Side-chain replacements in a nanobody against ribosomal protein bL21c

The target is the large ribosomal subunit protein bL21c from Pelagomonadales.

Target sequence: MKYAVIEIGGKQLLVEEGKYYATNRLPHKAGSSLSLQRILLCNDKGRRLVGHPYIENLESVEIKATVLEHFKDSKITVFKMKPKKKTRWTKGHRQAQTRIMIDKIETKPN

Starting nanobody, numbered sequentially along the chain: QVQLQESGGGLVQPGGSLRLSCAASGTISDRRSQGWYRQAPGKERELVASINSYDRPYYAESVEGRFTISRDNVKNTLYLQMNSLKPEDTAMYYCRDYYDDSWGQGTQVTVSS

Predicted starting complex, target first:
Amino acid sequence: MKYAVIEIGGKQLLVEEGKYYATNRLPHKAGSSLSLQRILLCNDKGRRLVGHPYIENLESVEIKATVLEHFKDSKITVFKMKPKKKTRWTKGHRQAQTRIMIDKIETKPN
Amino acid sequence: QVQLQESGGGLVQPGGSLRLSCAASGTISDRRSQGWYRQAPGKERELVASINSYDRPYYAESVEGRFTISRDNVKNTLYLQMNSLKPEDTAMYYCRDYYDDSWGQGTQVTVSS
């Protein structure tokens, strides 16, 4: 199993190779390929690298992601019949988000 | 490095259909995620559809329900079935292999009366 813990968009994510994830809006254009630099942990089929807090030997690990799209999260807060002030607080506040795909998680034994 | 070759573009009337193909050759990764992008004149290249290494598709909102991404892993060929085509689908269409960050040279799709 290939997985890693990364920090991106101000969030820590547990990611697997070939899966989609969402994080806070990133500055990169849709379609951009990213080589992830802030990696806390990487497990490549039992070969485990652990950072303190980040893996410093970035030649030993490659994690690539692609920015798929930017979007705004539509947040609808549903409460039992107490609509007033909560409606105003949640109105219009949509989190800017970025969807990414994890293209590659690889380690090099040396 | 993978090499990618698109085909299947052409001229079609609104409401028509086309199927694009993208043949892959060279060094092919066993953990492949691939996608289709398009670029109209004067516009930036945009995502049309992706398929990840688990065969799970992701579609741009503008094409969802009309386009279908698929692939044949035996033939190493990626497909885009385009139905209910509209003039705004007119663009150069590119395939992409995410693992190698490789692009094809594109195939033109023109939707016009």

All structures and outcomes described here come from computation, and none has been measured in the laboratory.

Trial 1 applies R31K/S50G/Y54A to the starting nanobody, and the modelled interface deteriorates sharply. In the binder's CDR2, Tyr54 originally rests against target Gly18 and Lys19, while Ser50 only grazes target Tyr20 and Leu68. Arg31, in CDR1, has no lasting partner. The variant cannot be placed reliably on the target, so its contacts are unknown. Cutting the Tyr54 ring back to a methyl group is a plausible cause, although the three replacements cannot be separated. The starting sequence remains the working design.

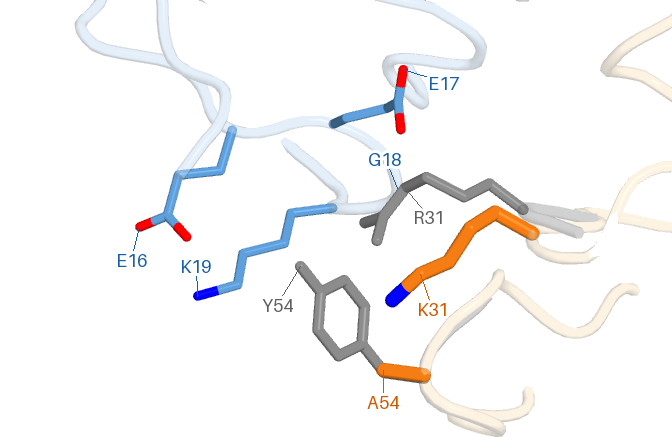
Y54A and R31K are overlaid on the earlier pose near target Glu16, Glu17, Gly18 and Lys19, with old side chains gray, new ones orange and target residues blue. Dashes in these pictures mark polar contacts in a single prediction; the text goes by what most predictions agree on, which may be fewer bonds.

Trial 2 makes Y54L alone, which is predicted to impair binding severely. No dependable binding arrangement emerges, and here the loss belongs to a single position. Leucine is hydrophobic, but it is branched, shorter than tyrosine and without a hydroxyl. A glycine such as target Gly18 leaves the backbone exposed, and a flat ring probably covers that surface better. The working design keeps Tyr54.

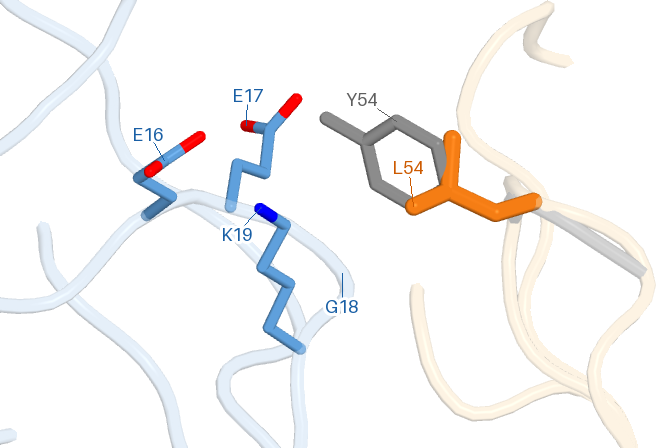
Y54L is superimposed on the earlier pose beside target Glu16, Glu17, Gly18 and Lys19.

Trial 3, Y54F/Y58G/Y99F, is far inferior by the score. In the working design, Tyr58 of CDR2 lies against target Tyr20, Glu69 and Arg99 and hydrogen bonds to the latter two. Tyr99 of CDR3 leans on target Lys104 and hydrogen bonds to Glu106, while its backbone bonds to Lys64. The variant loses two hydroxyls and an entire side chain, and its placement becomes uncertain. With so much removed at once, we cannot tell whether phenylalanine would suffice at position 54. None of these replacements is kept.

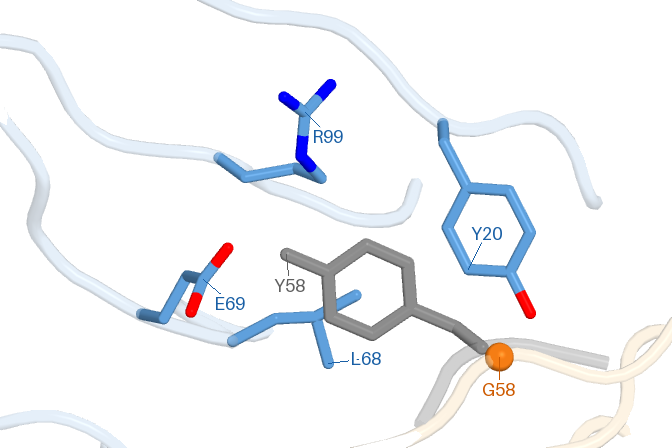
Y58G is shown on the earlier pose with target Tyr20, Leu68, Glu69 and Arg99.

In trial 4, R56E, the modelled interaction gets stronger. This CDR2 residue hydrogen bonds through its backbone to target Tyr20 both before and after the replacement, so its contacts do not explain the gain. Swapping a positive charge for a negative one may suit a surface that carries target Lys19 and Arg99, though Glu56 forms no salt bridge with either. R56E enters the working design.

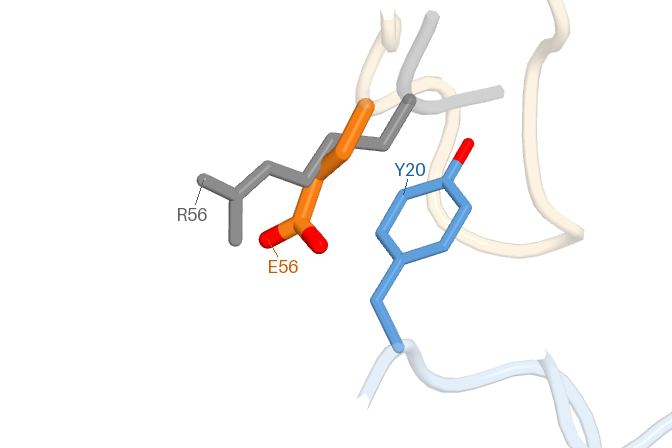
R56E is shown next to target Tyr20.

Trial 5 introduces S50R/S53K/D100T, and the modelled interaction becomes much weaker. All three original residues make only glancing contact: in CDR2, Ser50 with target Tyr20 and Leu68 and Ser53 with target Glu17 and Gly18, and in CDR3, Asp100 with target Lys64. The variant has no reliable docked position. Two long side chains may be hard to fit where serines stood, and all three replacements make the binder more positive, so crowding and charge are both candidate causes. The working design is unchanged.

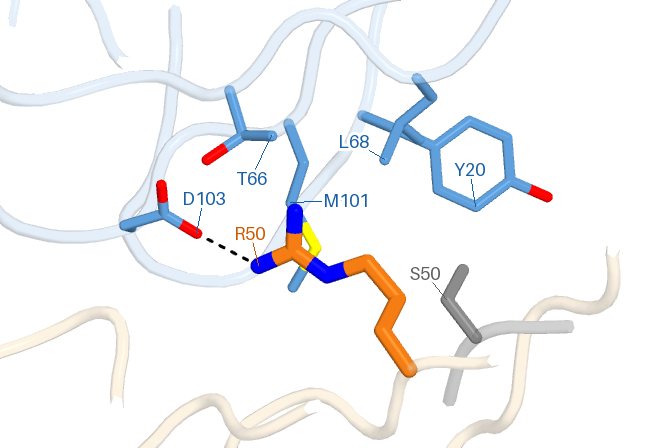
S50R appears with target Tyr20, Thr66, Leu68, Met101 and Asp103.

Trial 6, I51V, leaves the modelled interface essentially unchanged. Isoleucine and valine at this CDR2 position both just brush target Tyr20. Both are hydrophobic and branched at the beta carbon, and the extra carbon of isoleucine apparently contributes little. With no gain, the working design retains Ile51.

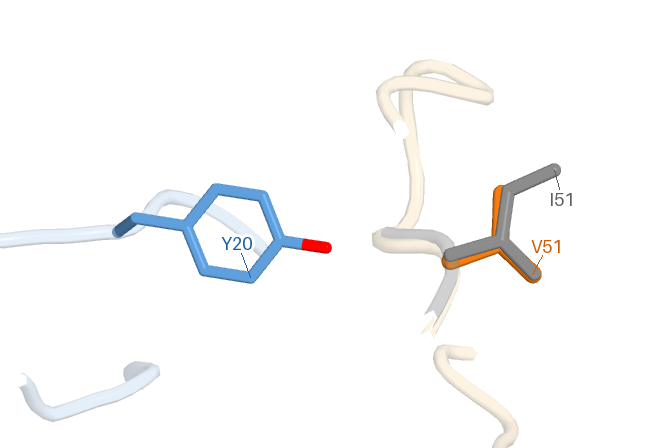
I51V is drawn alongside target Tyr20.

Trial 7 combines N52I/Y54R/E56I in CDR2 and is predicted to impair binding. Binder Asn52 sits against target Gly18 and Tyr20, with one hydrogen bond to the Gly18 backbone and another from its own backbone to Tyr20. Ile52 touches target Tyr20 and Met101 but makes neither bond. Arg54 finds no stable partner in place of the tyrosine's contacts, and Ile56 touches Tyr20 without the backbone bond that Glu56 makes.

Elsewhere, binder Tyr58 loses hold of target Tyr20 and Arg99, while framework Tyr37 and Leu47 gain contact with target Gly31. The new contacts seem not to repay the loosening of CDR2, and the variant is set aside.

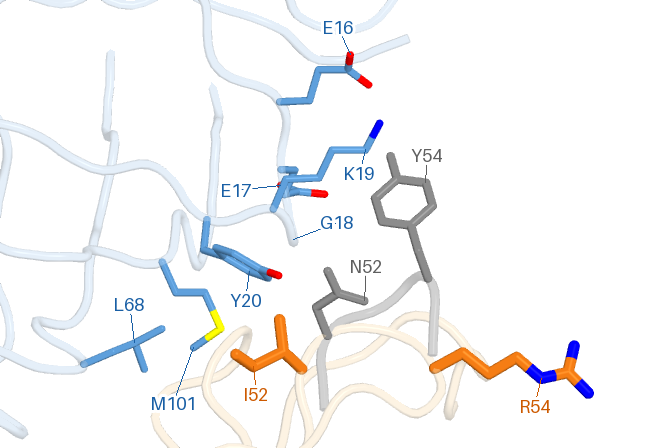
N52I and Y54R are shown with target residues including Gly18, Lys19, Tyr20 and Met101.

With P57W in trial 8, the modelled interface deteriorates. Tryptophan, like proline, only skims target Tyr20 from this CDR2 position, and the differences appear elsewhere. Binder Tyr58 loses its hydrogen bond to target Glu69, and binder Tyr98 and Tyr99 lose their backbone bonds to target Lys64. New bonds form from binder Tyr37 to target Gly31 and from binder Arg96 to target Ser33. Proline restricts backbone motion, so exchanging it for a bulky residue may alter how the whole nanobody sits. Pro57 stays.

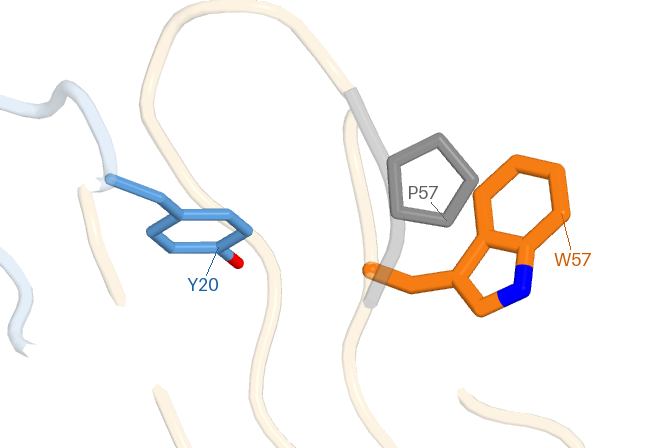
P57W is pictured beside target Tyr20.

Trial 9 makes Y99F on its own and is inferior by the score. Phe99 in CDR3 still lies against target Lys104, but the hydrogen bond to target Glu106 is gone, and its backbone bond moves from Lys64 to Lys104. Binder Tyr58 also loses its bond to target Arg99. Since the two side chains differ only by a hydroxyl, that group probably helps to position the loop by donating a hydrogen bond to the glutamate. The working design keeps Tyr99.

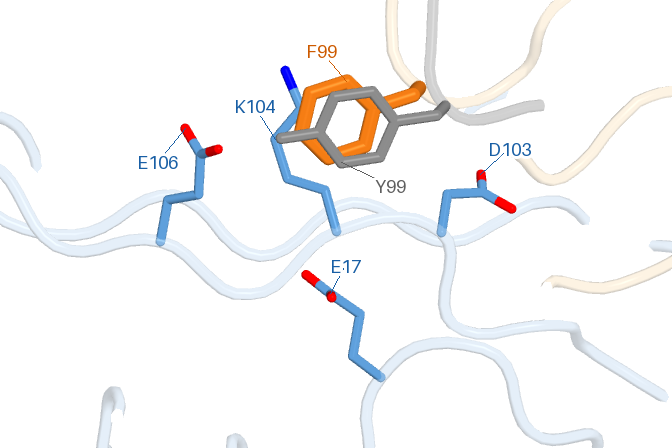
Y99F is shown among target Glu17, Asp103, Lys104 and Glu106.

Trial 10 is S50W, and the modelled interaction gets far weaker. The serine's light touch on target Tyr20 and Leu68 gives way to a complex that cannot be modelled with confidence. A residue with little contact does not necessarily have free space around it. Lack of room would fit both this result and the arginine in trial 5, while the glycine in trial 1 cannot be judged apart from the loss of Tyr54. Ser50 is retained.

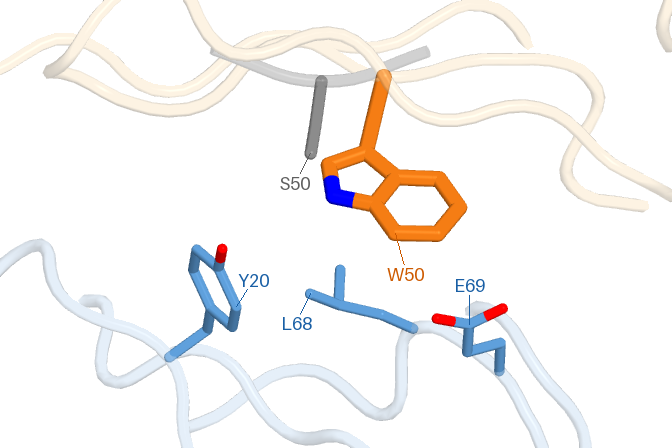
S50W appears with target Tyr20, Leu68 and Glu69.

Trial 11 brings in S33N/Y58T/Y98F, which is predicted to improve binding. In CDR1, Asn33 rests on target Met101 as the serine does. In CDR2, Thr58 keeps contact with target Tyr20 but gives up Glu69 and Arg99. In CDR3, Phe98 still covers target Thr66, Met101 and Asp103, although both it and Tyr99 lose their backbone bonds to target Lys64. Framework Tyr37 takes over from binder Arg96 in bonding to the backbone of target Gly31, and Tyr37 and Leu47 both settle against that glycine.

No single replacement can take the credit, and similar Gly31 contacts arise in trials 7 and 8 without an overall gain. We can say that the hydrogen bonds of Tyr58 are dispensable in this combination. All three replacements join the working design.

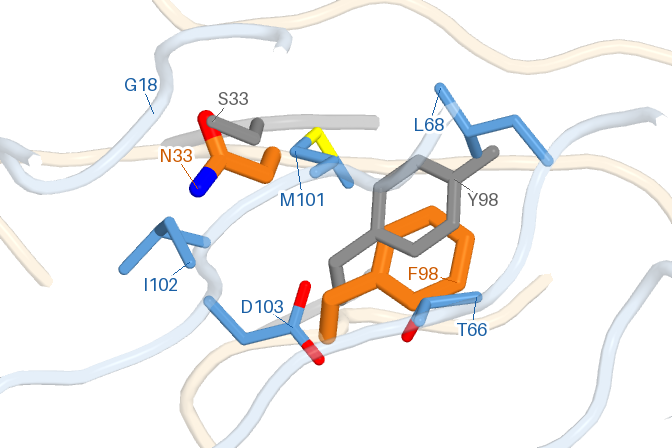
Y98F and S33N are drawn with target residues including Thr66, Met101, Ile102 and Asp103.

Trial 12, S53F/Y59F/F98Y, is greatly inferior by the score. In CDR2, Phe53 presses against target Glu17 and Gly18, where serine only grazes Gly18, and position 59 has no persistent target contact with either ring. The restored Tyr98 keeps target Thr66 and Met101 but trades Asp103 for Leu68. These contacts do not readily explain so large a loss. A nonpolar ring beside Glu17, or a hydroxyl near the hydrophobic Leu68 and Met101, could be costly, but neither is tested alone. The variant is dropped.

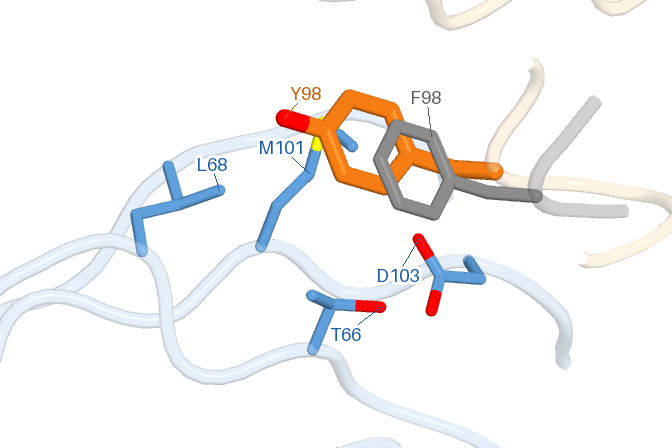
F98Y is shown against target Thr66, Leu68, Met101 and Asp103.

Under Y54E/F98W/Y99N in trial 13, the modelled interface deteriorates severely. Three aromatic contacts of the binder are altered together: Tyr54 on target Gly18 and Lys19, Phe98 on the patch around target Met101, and Tyr99 on target Lys104. No trustworthy arrangement results. The loss agrees with the sensitivity of positions 54 and 99 in trials 2 and 9, and so says little about tryptophan at 98. The working design keeps its three rings.

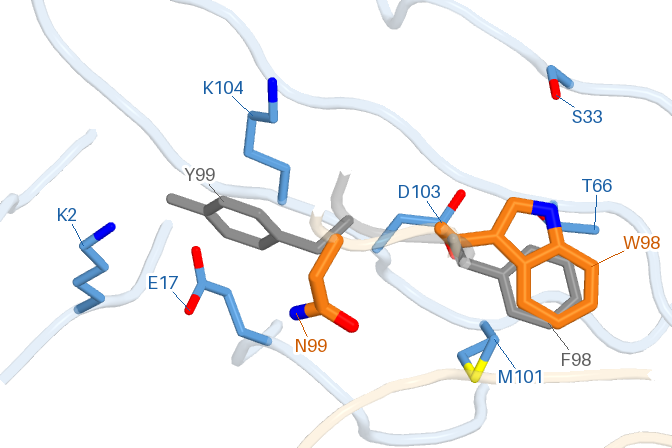
F98W and Y99N are overlaid on the earlier pose near target Thr66, Met101, Asp103 and Lys104.

Trial 14 makes I51F and is predicted to impair binding heavily. Ile51 has only marginal contact with target Tyr20, yet the variant has no well-defined place on the target. In nanobodies this residue commonly points into the domain and supports CDR2. A larger, rigid ring might distort the loop from beneath, which would also explain why the smaller valine is tolerated. Ile51 remains.

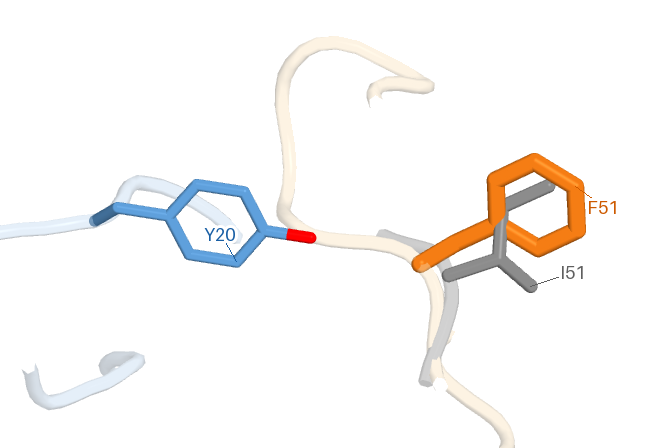
I51F is superimposed on the earlier pose beside target Tyr20.

In trial 15, N52E, the modelled interaction gets much weaker. Binder Asn52 hydrogen bonds to the backbone of target Gly18 and lies against Tyr20, whereas the glutamate variant cannot be positioned reliably. Glutamate is longer and charged, and it cannot donate a hydrogen bond to a backbone carbonyl. Holding its carboxylate close to the target backbone is probably unfavorable. The replacement is not adopted.

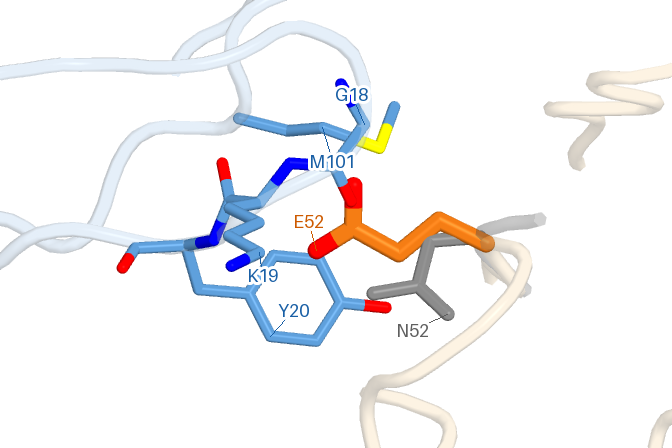
N52E is shown on the earlier pose with target Gly18, Lys19, Tyr20 and Met101.

Trial 16 introduces N52S/D55G/T58F in CDR2, and the modelled interface improves. Ser52 stays against target Tyr20 without bonding to Gly18, which suggests that the trouble with glutamate is its size or charge more than the missing bond. Neither Asp55 nor Gly55 has a steady target partner, though glycine may ease the turn of the loop. Phe58 lies on target Leu68 and Glu69, whereas threonine touches Tyr20, and binder Tyr99 regains its backbone bond to target Lys64. The individual contributions are unresolved, and all three replacements are carried forward.

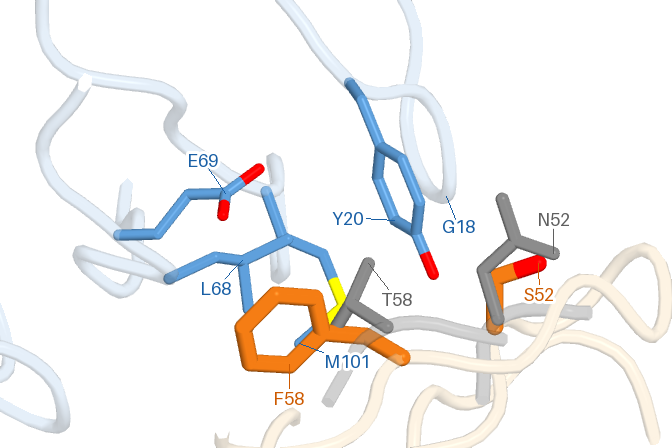
N52S and T58F appear with target Gly18, Tyr20, Leu68, Glu69 and Met101.

The best design overall is this working design, which differs from the start by S33N/N52S/D55G/R56E/Y58F/Y98F. It is far superior to the starting nanobody by the score, and its interface is predicted with confidence.

Final sequence: QVQLQESGGGLVQPGGSLRLSCAASGTISDRRNQGWYRQAPGKERELVASISSYGEPFYAESVEGRFTISRDNVKNTLYLQMNSLKPEDTAMYYCRDFYDDSWGQGTQVTVSS

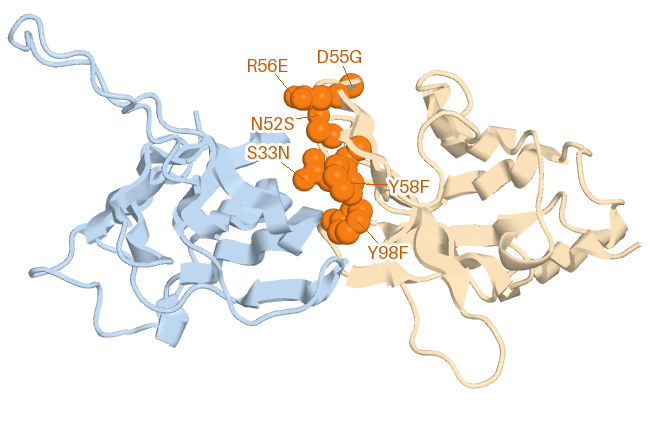
The whole final complex is shown with the target pale blue, the binder pale orange and the side chains that differ from the start as orange spheres.

Against this target, the predictions favor a binder that lays aromatic rings across the strands. The clearest cases, each backed by a single replacement, are Tyr54 over target Gly18 and Lys19, and Tyr99 along target Lys104, with hydrogen bonds to Glu106 and, in the final model, Lys2. Phenylalanine appears to suit position 98, over target Thr66, Met101 and Asp103, and position 58, over target Leu68 and Glu69, though both arrive with other replacements.

Around these rings, the predictions favor glutamate over arginine at binder position 56, whose backbone bonds to target Tyr20, and small neutral residues at 50 and 52. In the final model, binder Asn33 touches target Met101 and bonds to Asp103 and the Ile102 backbone. The framework also contributes, although its residues are never varied here: Tyr37 meets target Gly31, Leu47 meets Gly31 and Leu68, and Glu44 forms a salt bridge with Lys29. The binder changes predicted to harm binding, and so to be avoided, are bulky rings at 50, 51 or 57, glutamate at 52, loss of the ring at 54 and loss of the hydroxyl at 99.